Tuning a nanobody against a Parabacteroides winged helix-turn-helix protein

The surface this nanobody covered centered on a helix with an exposed phenylalanine and tyrosine, flanked by charged side chains. The target's N-terminal tail lay on one side, and a leucine-rich patch and a polar loop on the other. The target was a winged helix-turn-helix domain-containing protein from Parabacteroides.

Target sequence: MLKVLSPKDFKLLYQLSEPLNQPVSREKLFQEIWEGKEAHDSLNNSISRLRKLLERDTTLSIDAVKGVGYILQKKTYSPHRN

Starting nanobody, 122 residues: EVQVVESGGGLVQPGGSLRLSCAASGFTSGEPILLMGWYRQAPGNQHERVAIILEKGLTIYPDSVKGRFTISRDNAKNTGYLQMNSLKSEDTAVYYCATATFFGDEELTEYWGQGTQVTVSS

All structures and mutation effects here came from computational prediction, not from measurement. Residues are numbered sequentially along each chain, not by an antibody scheme. Each candidate was made from the best design so far, called the reference, and compared with it.

1. L58V+E106Y changed two of the binder's loops: Leu58 in CDR2 had rested against target Leu20, and Glu106 in CDR3 had formed a salt bridge with target Lys11. Once these mutations were made, the binder was predicted to grip more loosely than the reference. No reliable bound structure emerged, so contacts could not explain the loss.

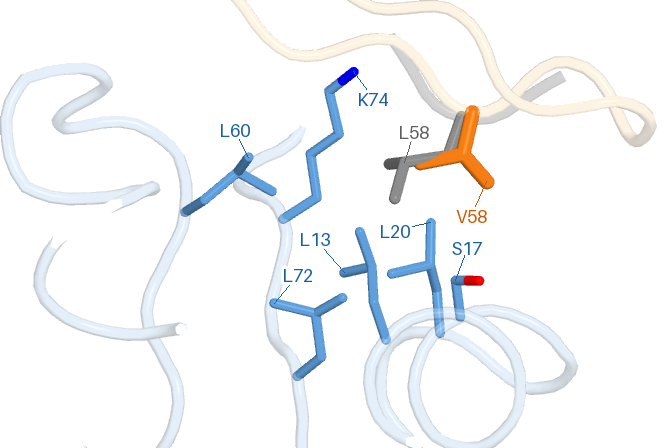
L58V near target Leu13, Ser17 and Leu20, with the old side chain gray, the new one orange and target residues blue. These views use one predicted model apiece and draw its polar contacts as dashes; only those that persist from model to model count as bonds in the text.

2. K56Q+L58I+Y61R stayed within CDR2. Binder Lys56 had touched target Tyr14 and paired with Glu18, binder Leu58 had met target Leu20, and binder Tyr61 had made a backbone hydrogen bond to target Asp57. The variant was predicted to lose affinity. Its placement on the target was uncertain, and no single mutation could be blamed.

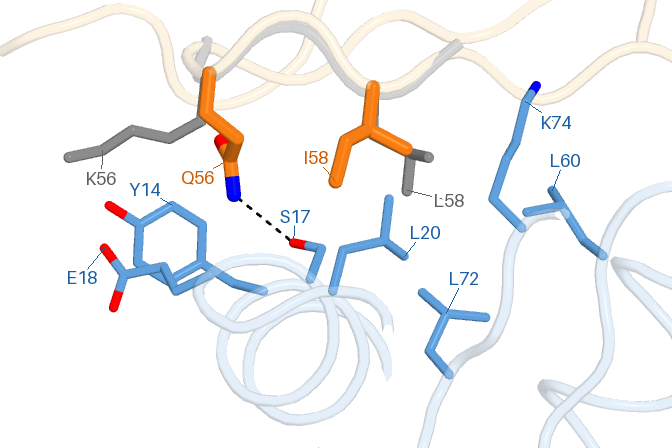
L58I and K56Q beside target Tyr14, Glu18 and Leu20.

3. L58D+Y61K put charges at the binder positions that had contacted target Leu20 and Asp57. Introducing them was predicted to lower binding sharply. The complex could not be modelled with confidence, though a carboxylate among the target's leucines would plausibly be costly, giving up water for little in return.

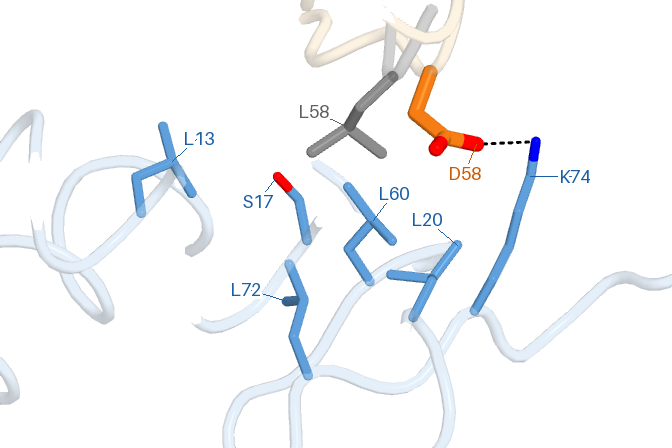
L58D near target Leu13, Leu20, Leu60 and Leu72.

4. E55Y+L58Y+I60R replaced binder Glu55, hydrogen-bonded to target Tyr14, along with binder Leu58 and Ile60, which between them had covered target Leu20, Leu54 and Leu60. Predicted affinity was far lower than the reference's. There was no dependable structure to inspect, but extra bulk and charge may have suited the leucine patch poorly.

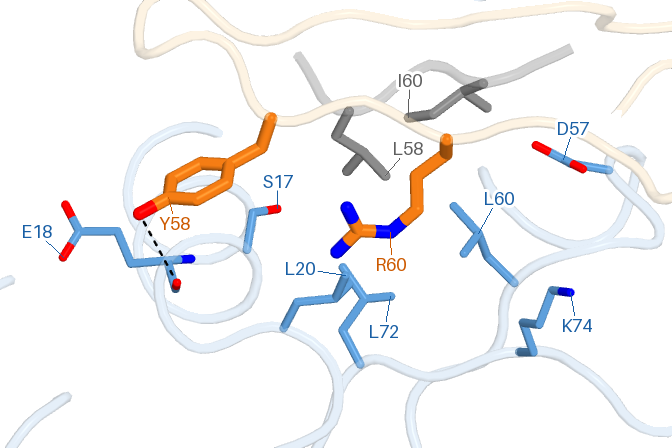
L58Y and I60R near target Leu20, Asp57 and Leu60.

5. L34V+E106F shortened binder Leu34, a CDR1 residue lying against target Phe10, and removed the partner of target Lys11. The computed outcome for binding was essentially no change, so the reference stayed. Binder Val34 still reached target Phe10, while Phe106 only grazed target Pro7. The salt bridge to target Lys11 appeared dispensable.

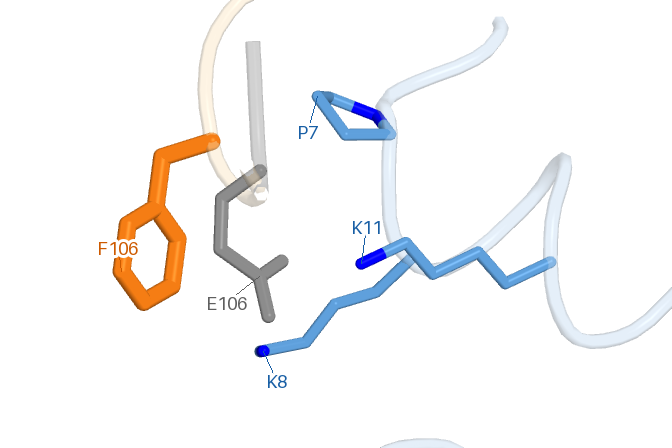
E106F beside target Pro7, Lys8 and Lys11.

6. Y61N+E106V altered the residues that had bonded to target Asp57 and Lys11. The pair left predicted affinity about the same and was not kept. Binder Val106 merely brushed target Pro7, and Asn61 retained the bond to target Asp57, presumably because a backbone bond needs no particular side chain.

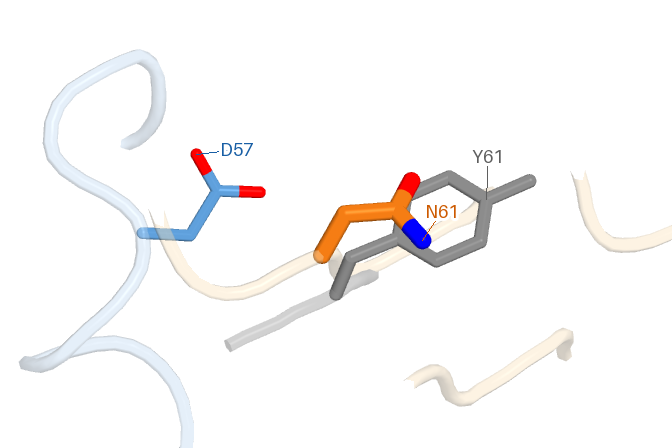
Y61N beside target Asp57.

7. L34W+E106D enlarged the side chain on target Phe10 and shortened the one paired with target Lys11. With both made, the binder was expected to grip about as tightly as the reference, which remained in place. Binder Trp34 lay against target Tyr14 and made a backbone hydrogen bond to it, while Asp106 hardly contacted the target. Binder Thr59 lost its bond to target Lys74, so gains and losses may have balanced.

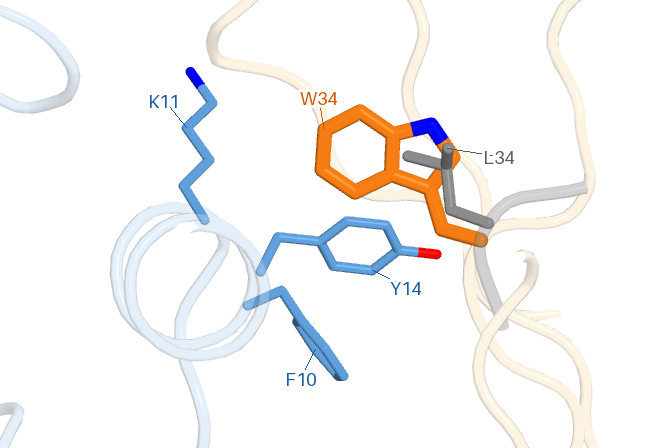
L34W near target Phe10, Lys11 and Tyr14.

8. L58I+L108I+E110N changed the contact with target Leu20 and two CDR3 residues: Leu108, on target Pro7 and Phe10, and Glu110, on target Lys3. The variant was predicted to lose much of its affinity, and no trustworthy binding geometry was found. Every candidate altering binder Leu58 had now fared poorly, suggesting that leucine's shape mattered, although it was never changed alone.

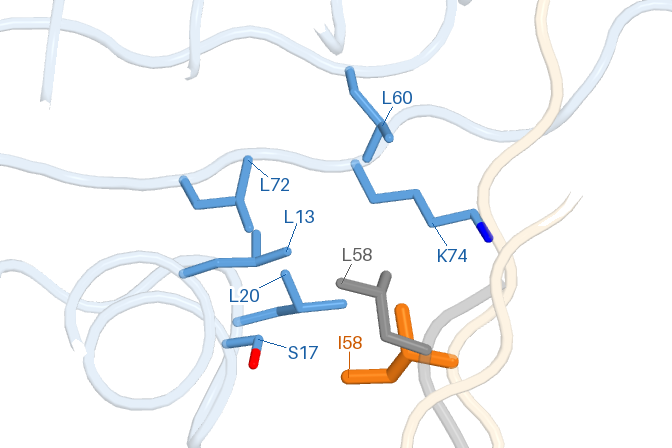
L58I among target Leu13, Ser17 and Leu20.

9. E55N+E110D shortened two binder glutamates, one hydrogen-bonded to target Tyr14 and the other resting on target Lys3. Introducing the pair raised predicted binding, and this candidate became the reference. Binder Asn55 kept the bond and also packed against target Tyr14. Binder Asp110 touched target Lys3 and Val4, and binder Trp112 gained a hydrogen bond to the backbone of target Leu2. A closer fit at either site could have been responsible.

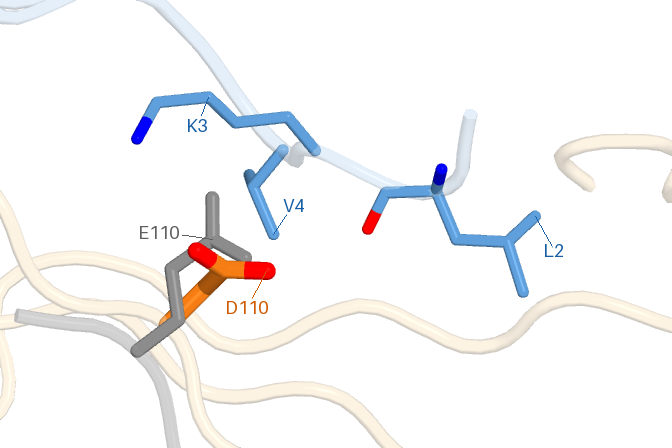
E110D beside target Leu2, Lys3 and Val4.

10. L34I+N55Q made conservative swaps in the residues facing target Phe10 and Tyr14. Against the new reference, computed affinity was lower. Binder Ile34 still met target Phe10, but Gln55 kept only the hydrogen bond to target Tyr14. Contacts with target Val4 and the bond to target Leu2 also disappeared, so the cost may have extended to the tail.

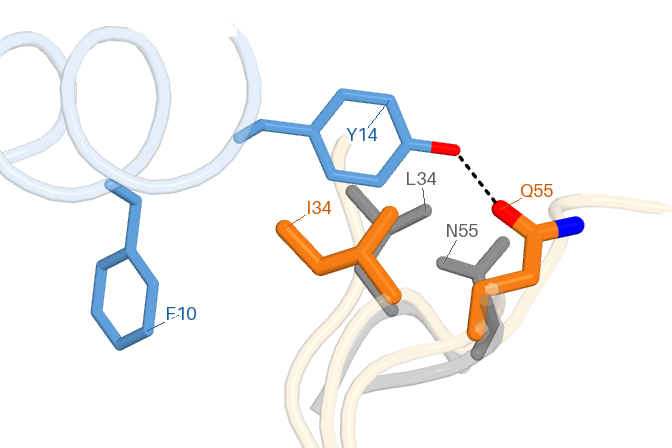
N55Q and L34I with target Phe10 and Tyr14.

11. N55Y+L108E+D110Y replaced the binder's Asn55 on target Tyr14, its Leu108 on target Leu5, Pro7 and Phe10, and its Asp110 on target Lys3 and Val4. The predicted outcome for binding was a decline. Binder Tyr110 found target Val4 and the Leu5 backbone, but binder Tyr55 and Glu108 held no consistent contact. Glutamate was probably a poor substitute on such a nonpolar surface.

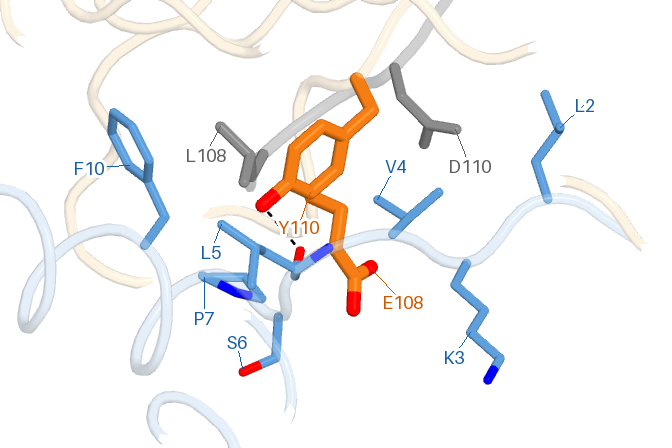
D110Y and L108E near target Lys3, Val4, Leu5, Pro7 and Phe10.

12. M36W+L54I+K56R involved binder Met36, which had no stable target contact, Leu54, on target Leu13, and Lys56, on target Tyr14, Ser17 and Glu18. Together they raised predicted affinity, and all three were carried forward. Binder Ile54 added target Phe10 to its contacts, Arg56 hydrogen-bonded to target Tyr14 and formed a salt bridge with Glu18, and binder Leu58 settled onto target Leu13 and Ser17. Fuller coverage of the helix was a likely reason, though binder Trp36, still off the interface, might have helped indirectly.

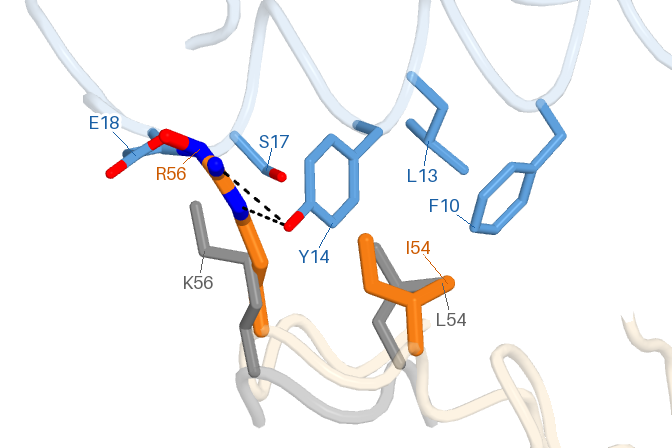
K56R and L54I along target Phe10, Leu13, Tyr14 and Glu18.

13. L35V+T59S trimmed binder Leu35, which had spanned target Val4 and Phe10, and binder Thr59, which had bonded to target Lys74. Once trimmed, the binder was predicted to grip far more loosely. Its Val35 no longer reached target Val4, its Ser59 lost the bond, and two CDR3 hydrogen bonds to the tail vanished. Since candidate 7 had tolerated losing the bond to target Lys74, a weakened hold on the tail seemed the likelier cause.

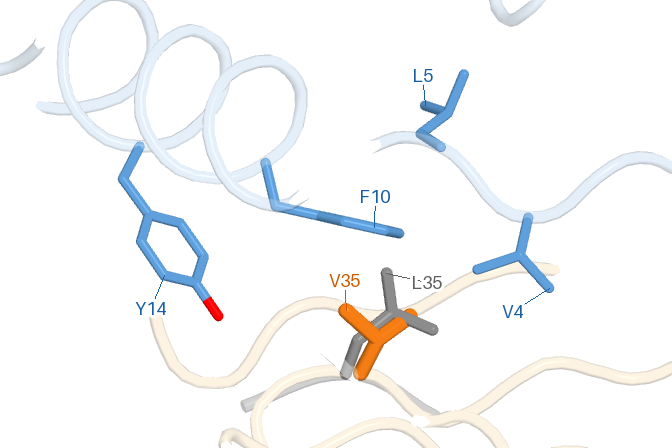
L35V near target Val4, Leu5 and Phe10.

14. L34W+F102Q changed two binder residues on target Phe10, of which Phe102 had also touched target Pro7 and Lys11. The variant was predicted to lose a great deal of affinity. Binder Trp34 contacted target Phe10 and Tyr14, whereas Gln102 made no lasting contact. L34W had been tolerated in candidate 7, which pointed to the missing phenyl ring.

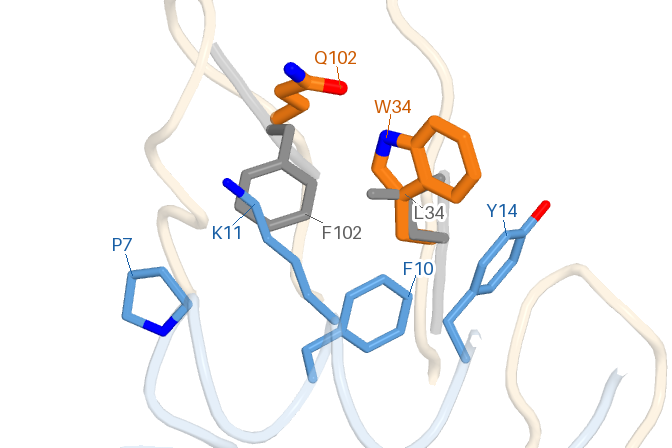
F102Q and L34W around target Pro7, Phe10, Lys11 and Tyr14.

15. N55I+Y61L placed aliphatic side chains where binder Asn55 had leaned on target Tyr14 and binder Tyr61 had bonded to target Asp57. Introducing them raised modelled binding, making this the reference. Both positions kept the same partners, so the contacts did not explain the gain. Isoleucine may simply have offered the target's tyrosine ring a more hydrophobic neighbor.

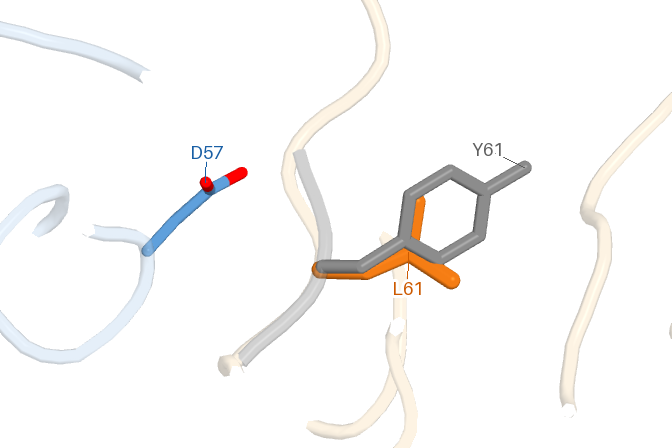
Y61L beside target Asp57.

16. R56K+L61Y restored two starting residues. Binder Arg56 had touched target Tyr14 and Glu18, hydrogen-bonding to the former, and binder Leu61 had held the backbone bond to target Asp57. Predicted affinity came out lower than the reference's. Binder Tyr61 preserved its bond, but Lys56 lacked the one to target Tyr14. Arginine's longer reach may have mattered, though either reversal could have contributed.

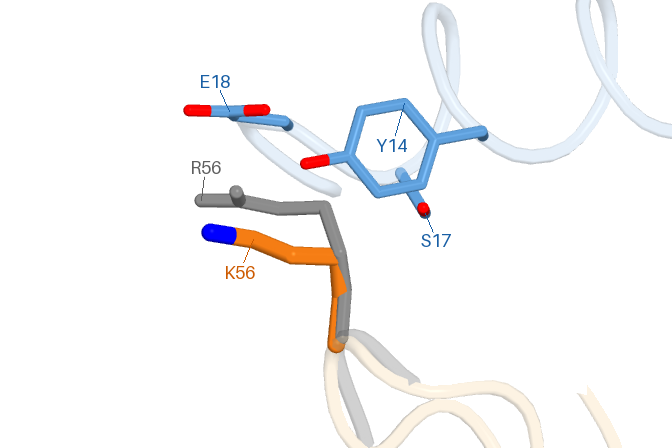
R56K beside target Tyr14, Ser17 and Glu18.

17. I55W+D110K enlarged the residue on target Tyr14 and reversed the charge of binder Asp110, which had touched target Val4 and formed a salt bridge with target Lys3. The computed outcome was a steep decline in binding. Binder Trp55 stayed on target Tyr14, while Lys110 retained only target Val4. Trading an attractive pair for two positive charges was the most apparent explanation.

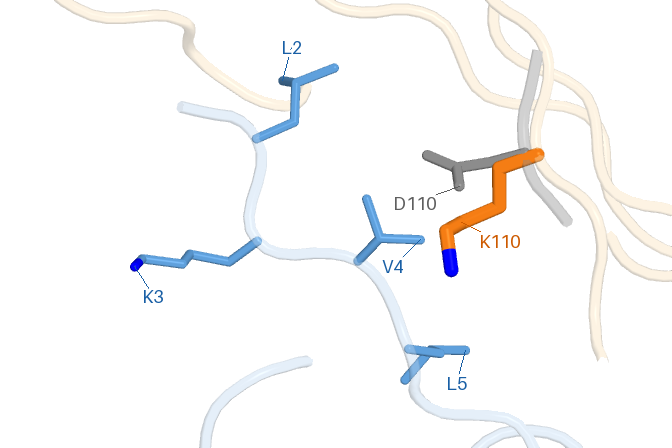
D110K near target Lys3 and Val4.

18. R56Y+L61T+L108Y replaced the binder's Arg56 on target Tyr14 and Glu18, its Leu61 at target Asp57, and its Leu108, which had covered target Leu5, Pro7 and Phe10 and made a backbone bond to target Lys3. The combination greatly lowered predicted affinity. Binder Thr61 kept its bond, but Tyr56 lost target Glu18, and Tyr108 left target Phe10 and Lys3 to lie along the stretch from Leu5 to Pro7. The salt bridge to target Lys3 also broke, suggesting that the larger ring disturbed the fit along the tail.

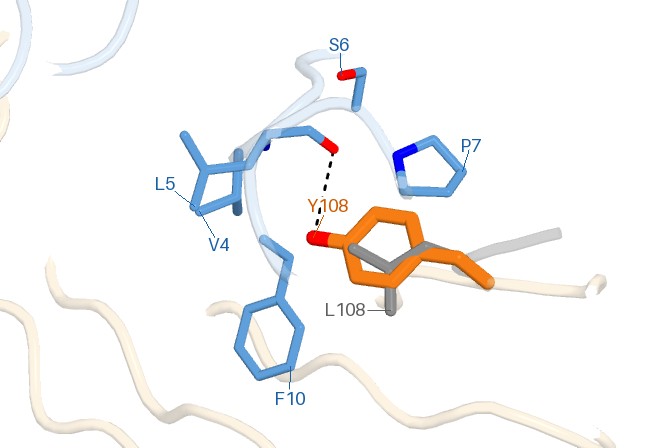
L108Y near target Leu5, Ser6, Pro7 and Phe10.

19. I54L+F102L substituted leucine for binder Ile54, on target Phe10 and Leu13, and for binder Phe102, on target Pro7, Phe10 and Lys11. With these changes, the binder was expected to grip more loosely than the reference. Both leucines kept the other partners but missed target Phe10, which suggested that shape counted here as well as hydrophobicity.

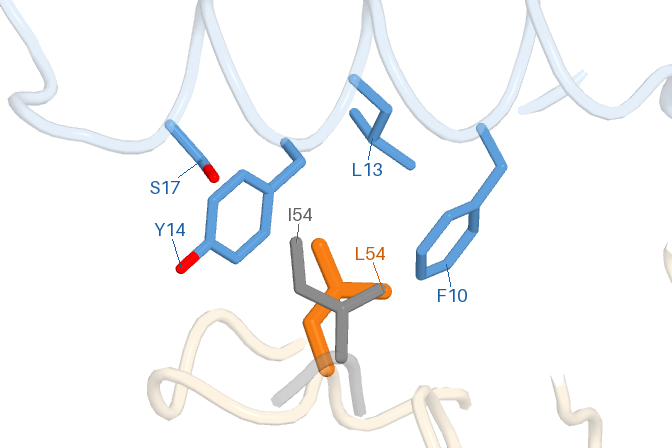
I54L near target Phe10 and Leu13.

The best design overall was candidate 15, predicted to bind far better than the starting nanobody. Relative to the start, it carried M36W+L54I+E55I+K56R+Y61L+E110D.

Final sequence: EVQVVESGGGLVQPGGSLRLSCAASGFTSGEPILLWGWYRQAPGNQHERVAIIIIRGLTILPDSVKGRFTISRDNAKNTGYLQMNSLKSEDTAVYYCATATFFGDEELTDYWGQGTQVTVSS

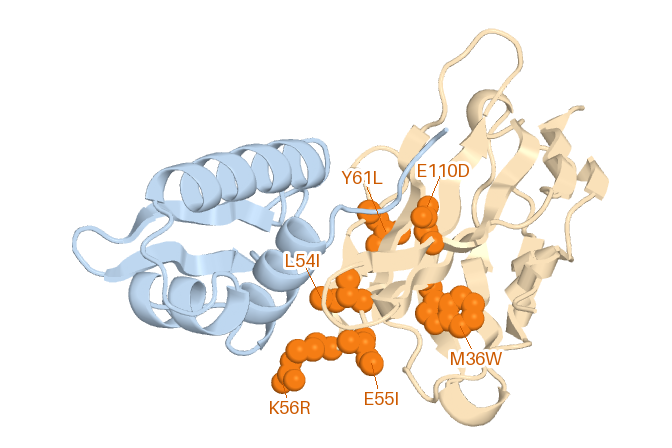
The final complex, with the target pale blue, the binder pale orange and side chains that differ from the start as orange spheres.

Because mutations always came in groups, preferences at single positions remain inferences. On the helix, the predictions favored surrounding target Phe10 with well-fitted hydrophobic side chains, notably binder Ile54, Phe102 and Leu108, and meeting target Tyr14 with binder Ile55 and Arg56, the latter also reaching target Glu18. Along the tail, they favored binder Leu35 against target Val4 and a short acid, binder Asp110, beside target Lys3. The leucine patch was best served by binder Leu58 and Ile60. The polar loop around target Asp57 was held by the backbone of binder Leu61 and by framework residues Asp63 and Lys66, a pair that was never varied.

Binder positions 34 and 106 appeared more forgiving. Elsewhere, the predictions argued against replacing binder Leu58, shortening binder Leu35, putting polar or charged side chains on the nonpolar patches, facing target Lys3 with a positive charge, or giving up the close packing around target Phe10.